Designing a nanobody against a DUF2267 domain protein

How does a small antibody domain hold a surface where greasy side chains lie next to acids? Covering hydrocarbon releases water favorably, whereas covering a carboxylate strips away water that must be replaced by other partners. That was the problem posed by this DUF2267 domain-containing protein from a Planctomycetaceae bacterium, whose site combined helices bearing isoleucine and methionine with acidic loops. Every structure and outcome here was computed, and none was measured.

The target sequence was: MKATEIHERFAKAVGILVEEPGGIKDRLMIAFISQLSEIPVPVDLPEPFAAEFDSISFEIDSDGRRGDEGTVSKELKNISTDEASRIARRIYGLFLAMNNLQEFAVCT

The starting nanobody was: QVQLQESGGGLVQPGGSLRLSCAASGTDVSKTTMGWYRQAPGKERELVASIDKYGYTNYAESVEGRFTISRDNVKNTLYLQMNSLKPEDTAMYYCRDLTTLSWGQGTQVTVSS

Computed backbone of the complex, before any changes:
Amino acid sequence: MKATEIHERFAKAVGILVEEPGGIKDRLMIAFISQLSEIPVPVDLPEPFAAEFDSISFEIDSDGRRGDEGTVSKELKNISTDEASRIARRIYGLFLAMNNLQEFAVCT
Amino acid sequence: QVQLQESGGGLVQPGGSLRLSCAASGTDVSKTTMGWYRQAPGKERELVASIDKYGYTNYAESVEGRFTISRDNVKNTLYLQMNSLKPEDTAMYYCRDLTTLSWGQGTQVTVSS
């Protein structure tokens, strides 16, 4: 998967975390399943980002095989809302770090 | 470009059933995450049901056991079977491609005697 596609999927995931109705656990589930779950693990990114994404994916989808809703829903039921918020912040932080790799050249 | 067209809404009595359909083009419902949302008057839009590319489903607590999301990969169509309908289910129902974040136009469901 190309790095530009991975970055776009992160942008959409952050959009879901900000804009979707419902609690943080529901928003995290939708963001991961719809945008991030198809990103291969181990991800083809520079090492600091790859390790962080693989760690996030493991916390949300512990079998690591796929990001199906049944597995992700089970993991989200087992964590606190505070922990879900921390994972959401990690996704956002990784997105911001990826902006530096992509050279944020688009200004309107 | 993704286009989603809902149908199957209408007026139904409490305890009745409806099946909503969402015809999709520009996307493959078998290879994306699809969802049904609803918005009642004066409320925020909420996720009702979703299905991923592996066929795993998730439901809002308020509809679990009564609603079933499914798809027909040949017709490229998403369905919502709604059973045991209650007045609280009255809303505009929207189909959504959760991968592209595209919305359908909505179909009205009204549950009233």

Numbering ran sequentially along each chain, without an antibody scheme. Each candidate was compared with the parent sequence, meaning the best design up to that point.

We began with the binder mutations D52→T/T99→S/L101→W. In CDR2, D52 had hydrogen-bonded to target E69 despite their like charges. In CDR3, the backbone of T99 had bonded to target Q35, and L101 had rested on target K12 and I16. Introducing the three lowered predicted affinity. No reliable pose emerged, so the cause remained unclear.

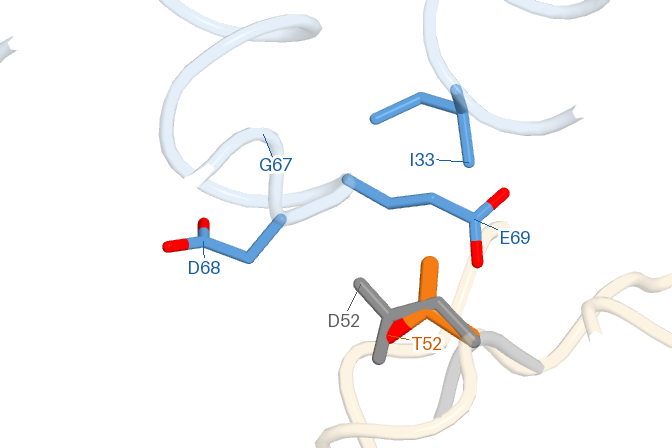
D52→T, overlaid on the parent's pose, near target I33, G67, D68 and E69, with the old side chain gray, the new one orange and target residues blue. Only one of the repeated predictions is pictured each time, with dashes for its possible hydrogen bonds; only those that persist from model to model count as bonds in the text.

Next came K53→T/T57→R/R96→G. Binder K53 and R96 had formed salt bridges with target E38 and E20 respectively, while T57 had only grazed target E69. There was reason to expect weaker binding. The complex could not be placed with confidence, though giving up two salt bridges was a plausible cost.

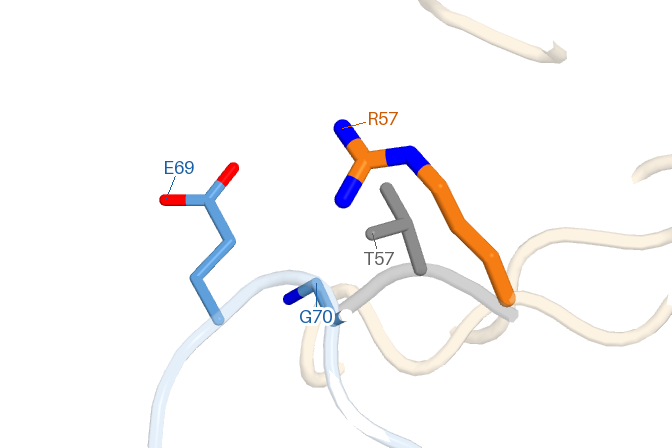
T57→R near target E69 and G70.

S50→G/Y54→F removed two CDR2 hydroxyls. S50 had hydrogen-bonded to target E69, and Y54 had leaned on target D68. With these mutations in place, predicted binding fell. The geometry was uncertain, but glycine could not have supplied serine's side-chain bond.

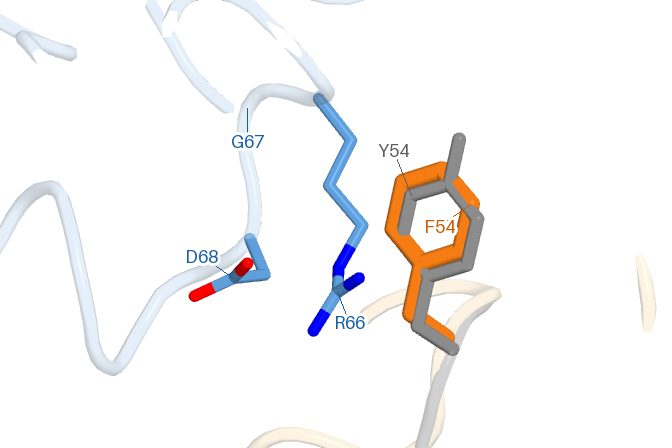
Y54→F, overlaid on the parent's pose, near target R66, G67 and D68.

T33→Y enlarged a CDR1 residue that had sat against helical I33 and S34 of the target. The prediction was that it left the binder holding far more tightly, and this became the parent sequence. Tyrosine kept both contacts, reached target I30 and E69, and hydrogen-bonded to E69. Its ring probably suited the greasy helix, with the hydroxyl serving the neighboring acid. The binder's framework contacts shifted too: Y37 traded a bond to target E20 for contact with P21, and L47 left target I30.

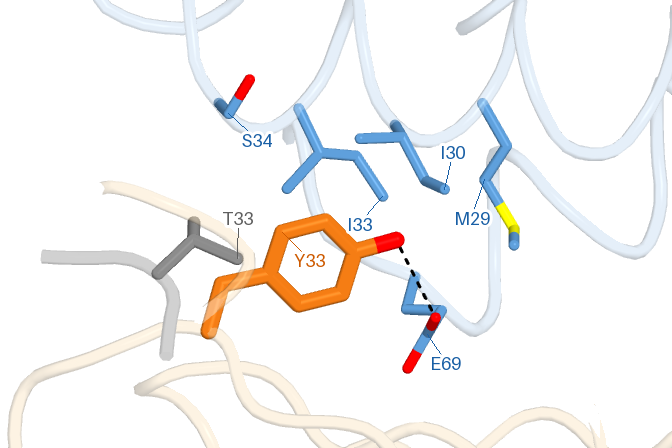
T33→Y among target M29, I30, I33, S34 and E69.

Y33→F/Y56→F/T57→H changed that tyrosine, a CDR2 tyrosine lying on target D68, E69 and G70, and the peripheral threonine. The predicted outcome was essentially unchanged affinity, so the parent stayed. F33 lost the bond to target E69 and the contact with S34, F56 kept its predecessor's contacts, and H57 remained marginal. Binder D52 regained a backbone bond to E69 that had lapsed with T33→Y. Both hydroxyls seemed dispensable in this combination.

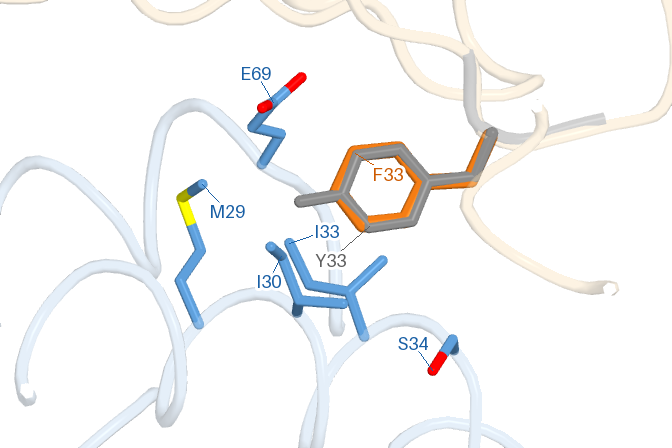
Y33→F among target M29, I30, I33, S34 and E69.

In Y54→D/N58→H, the outgoing CDR2 tyrosine had touched target D68, and the asparagine had touched target M29, E69 and S73. Introducing the pair raised predicted affinity, and both were carried forward. D54 made no lasting contact, while H58 kept all three and added a hydrogen bond to S73. That bond offered a likely explanation, although neither mutation was tested alone.

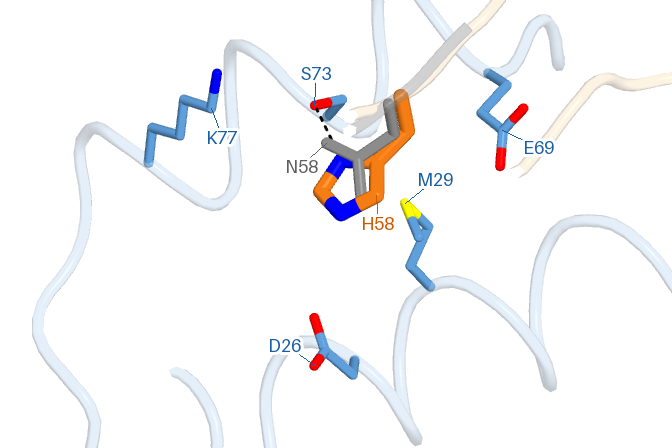
N58→H with target D26, M29, E69, S73 and K77.

D52→N neutralized the binder aspartate that lay against target E69 and shared backbone-mediated hydrogen bonds with it. Binding was expected to be weaker. Asparagine still touched E69 but lost the bonds, and binder L47 lost contact with target D26. Here those bonds apparently outweighed any relief from charge repulsion.

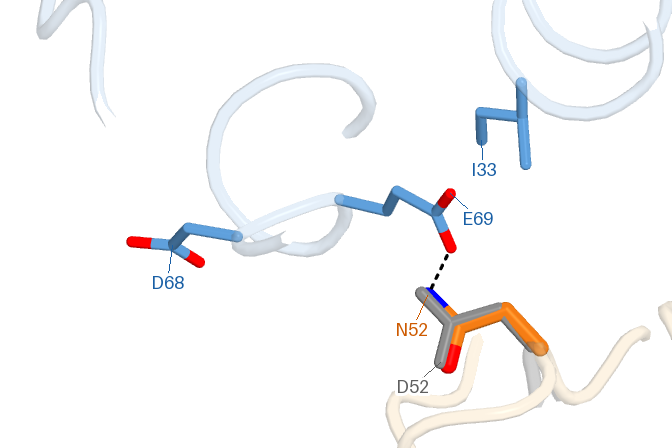
D52→N near target I33, D68 and E69.

Y33→F/D52→S/L98→Q altered the binder's two E69 partners at 33 and 52, plus a CDR3 leucine now resting on target I30. With these in place, predicted binding fell sharply. F33 left E69, although S52 bonded to it and Q98 still touched I30. Elsewhere in the binder, S50 lost its bond to E69, H58 lost contact with it, Y56 left target D68, and D54 came near E69's like charge. The network around that glutamate seemed to have frayed.

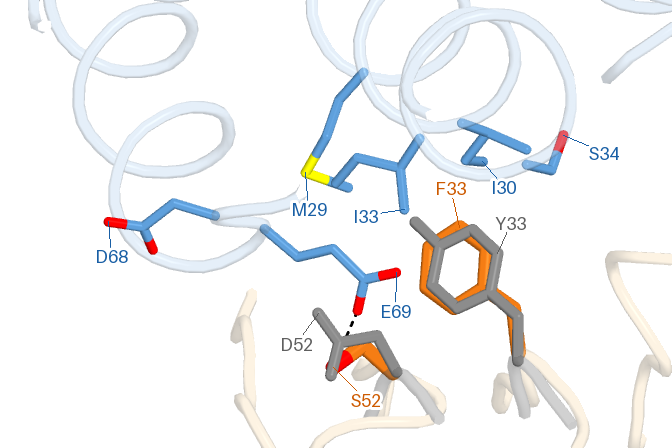
Y33→F and D52→S with target M29, I30, I33, S34, D68 and E69.

Y33→F/Y56→L/L98→I again changed the binder's two contacts with target I30, along with a tyrosine that now touched target D68 and hydrogen-bonded to R66. By prediction, this left the binder holding far less tightly. No dependable pose explained why, and since F33 had been tolerated once, it could not simply take the blame.

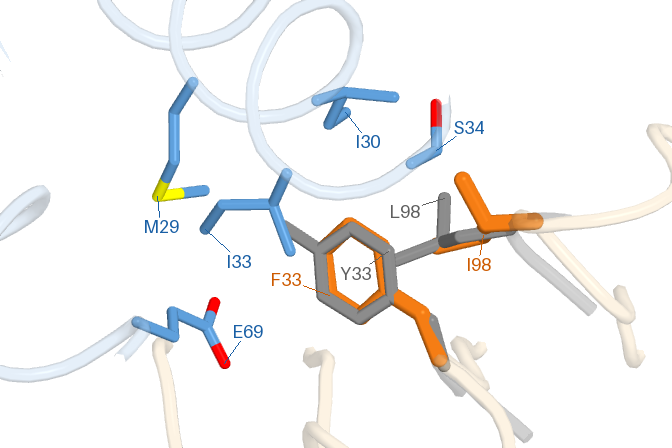
Y33→F and L98→I with target M29, I30, I33, S34 and E69.

T57→V swapped a hydroxyl for a methyl on a binder residue that just brushed target E69 and G70. The predicted outcome was about the same affinity, and the parent was retained. Valine was equally peripheral, which probably explained the indifference.

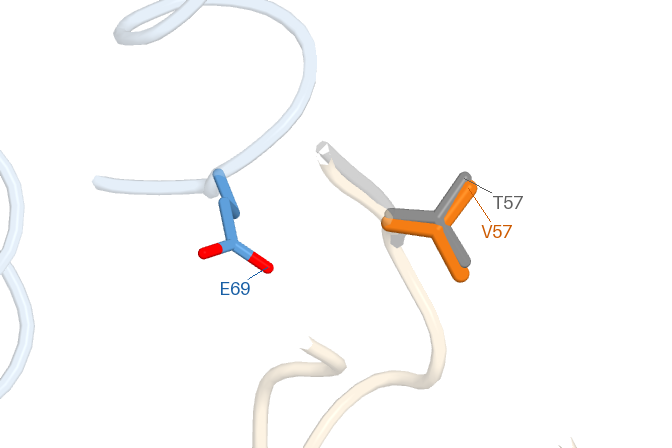
T57→V beside target E69.

Y33→N put a small amide in place of the binder ring spanning target I30, I33, S34 and E69. Introducing it greatly lowered predicted affinity, and no trustworthy pose was found. Asparagine could offer hydrogen bonds, but presumably lacked the reach and surface to cover the helix.

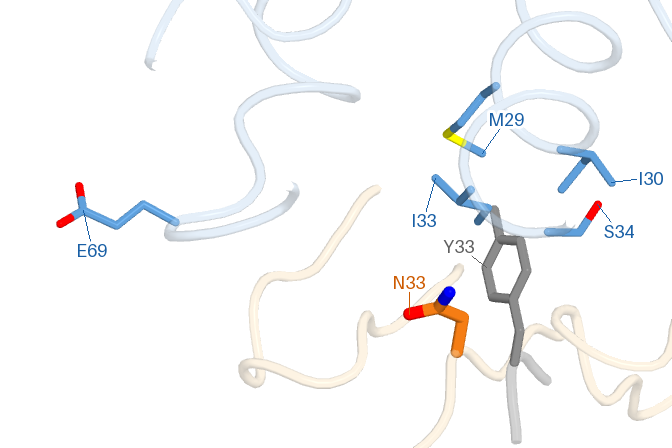
Y33→N among target M29, I30, I33, S34 and E69.

Y56→K/L101→V replaced the binder's contact with target R66 and D68, and the leucine resting on target I16. There was reason to expect much weaker binding. Lysine formed no salt bridge with the acidic loop and only skimmed target E69 and G70, while valine held no steady contact. Two footholds seemed to have gone with nothing in exchange.

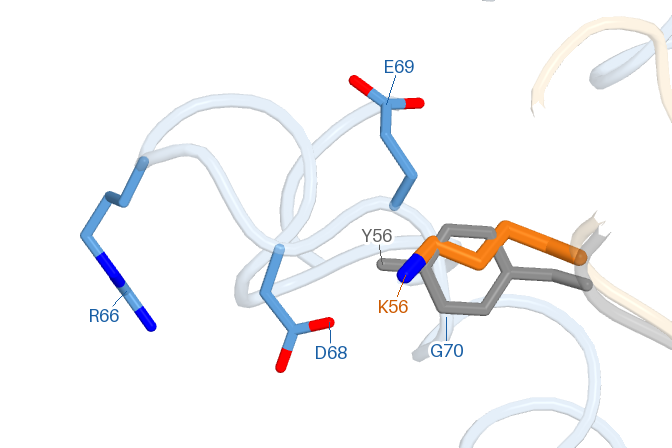
Y56→K near target R66, D68, E69 and G70.

Y33→G removed the whole side chain that bridged the target's helix and E69. With glycine there, predicted binding dropped steeply, without a credible pose. As with asparagine, the likely cost was the missing ring.

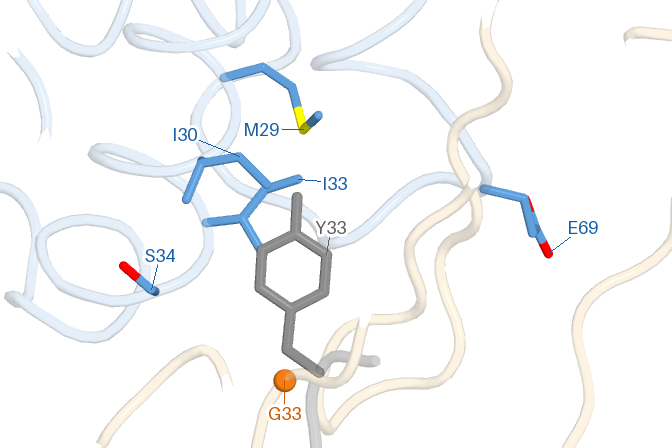
Y33→G among target M29, I30, I33, S34 and E69.

D52→N/Y56→S/T57→H changed the binder aspartate bonded to target E69, the tyrosine on target R66 and D68, and the marginal threonine. The model suggested tighter binding, and this became the parent sequence. N52 now touched target I33 and bonded to the backbone of G67. S56 lay against target D68 and E69 and bonded to E69's backbone, while H57 stayed peripheral. Since D52→N alone had been unfavorable, its effect apparently depended on its neighbors; perhaps the smaller serine let the loops meet differently.

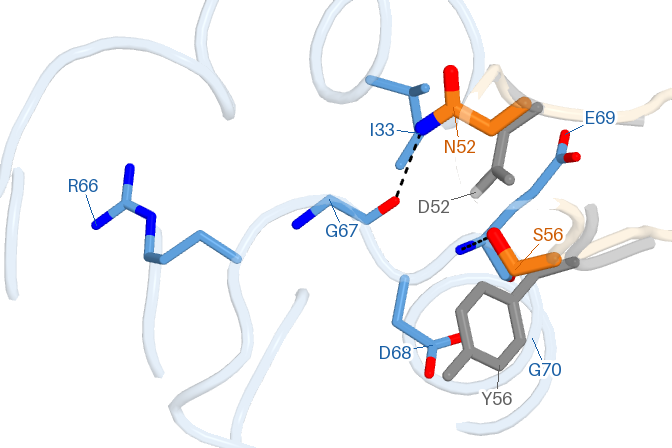
Y56→S and D52→N with target I33, R66, G67, D68, E69 and G70.

S56→D placed a charge where the binder's serine had nestled against target D68 and E69. The predicted outcome was a large loss of affinity. Aspartate still touched E69, but lost serine's hydrogen bond and sat near the like charge of D68. Repulsion probably contributed, and a new backbone bond from binder N52 to E69 did not compensate.

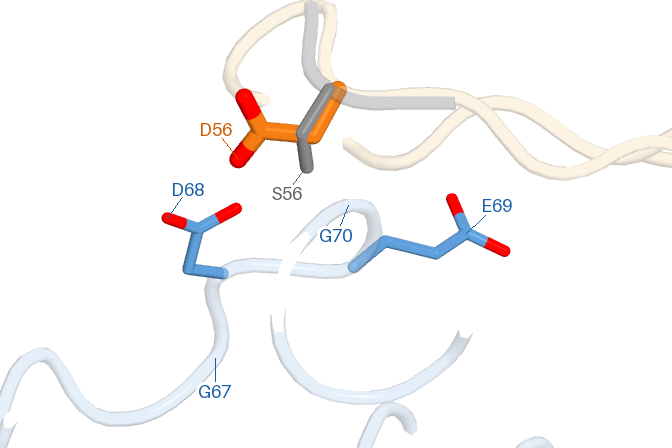
S56→D near target G67, D68, E69 and G70.

K53→L/S56→Y/H57→R replaced the binder's salt bridge to target E38, that same serine, and the histidine at the rim. Introducing them greatly lowered predicted affinity. With no convincing pose, the cause was unresolved, though leucine could not have kept the salt bridge.

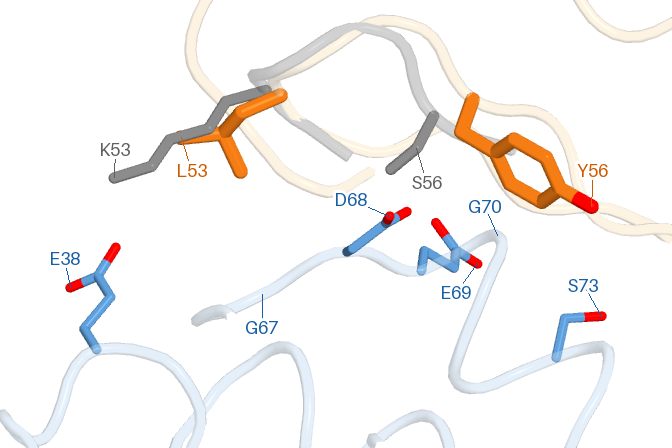
S56→Y and K53→L with target E38, G67, D68, E69, G70 and S73.

The best design therefore carried T33→Y/D52→N/Y54→D/Y56→S/T57→H/N58→H. It had a confidently modelled interface and was predicted to bind far better than the start.

Its sequence was: QVQLQESGGGLVQPGGSLRLSCAASGTDVSKTYMGWYRQAPGKERELVASINKDGSHHYAESVEGRFTISRDNVKNTLYLQMNSLKPEDTAMYYCRDLTTLSWGQGTQVTVSS

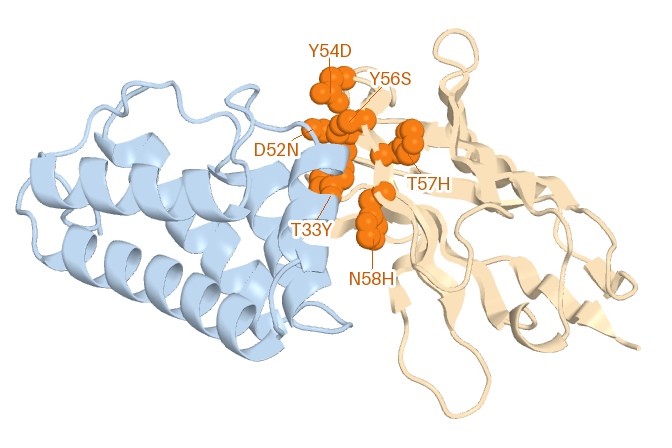
The final complex, with the target pale blue, the binder pale orange and side chains that differ from the start as orange spheres.

What, then, did this target want? Above all, the predictions favored an aromatic ring at binder position 33, covering target I30 and I33, with tyrosine also bonding to E69. Around the target's acidic loop they favored neutral hydrogen-bonding partners: binder S50, N52 together with S56, and H58 reaching target S73. The best design also kept K53 and R96 opposite target E38 and E20, and leucines 98 and 101 on target I30 and I16, although none of these four was tested alone. Binder position 57 tolerated threonine, valine or histidine. The predictions argued against a small residue at binder position 33, an acid at 56, and neutralizing 52 without changing its neighbors.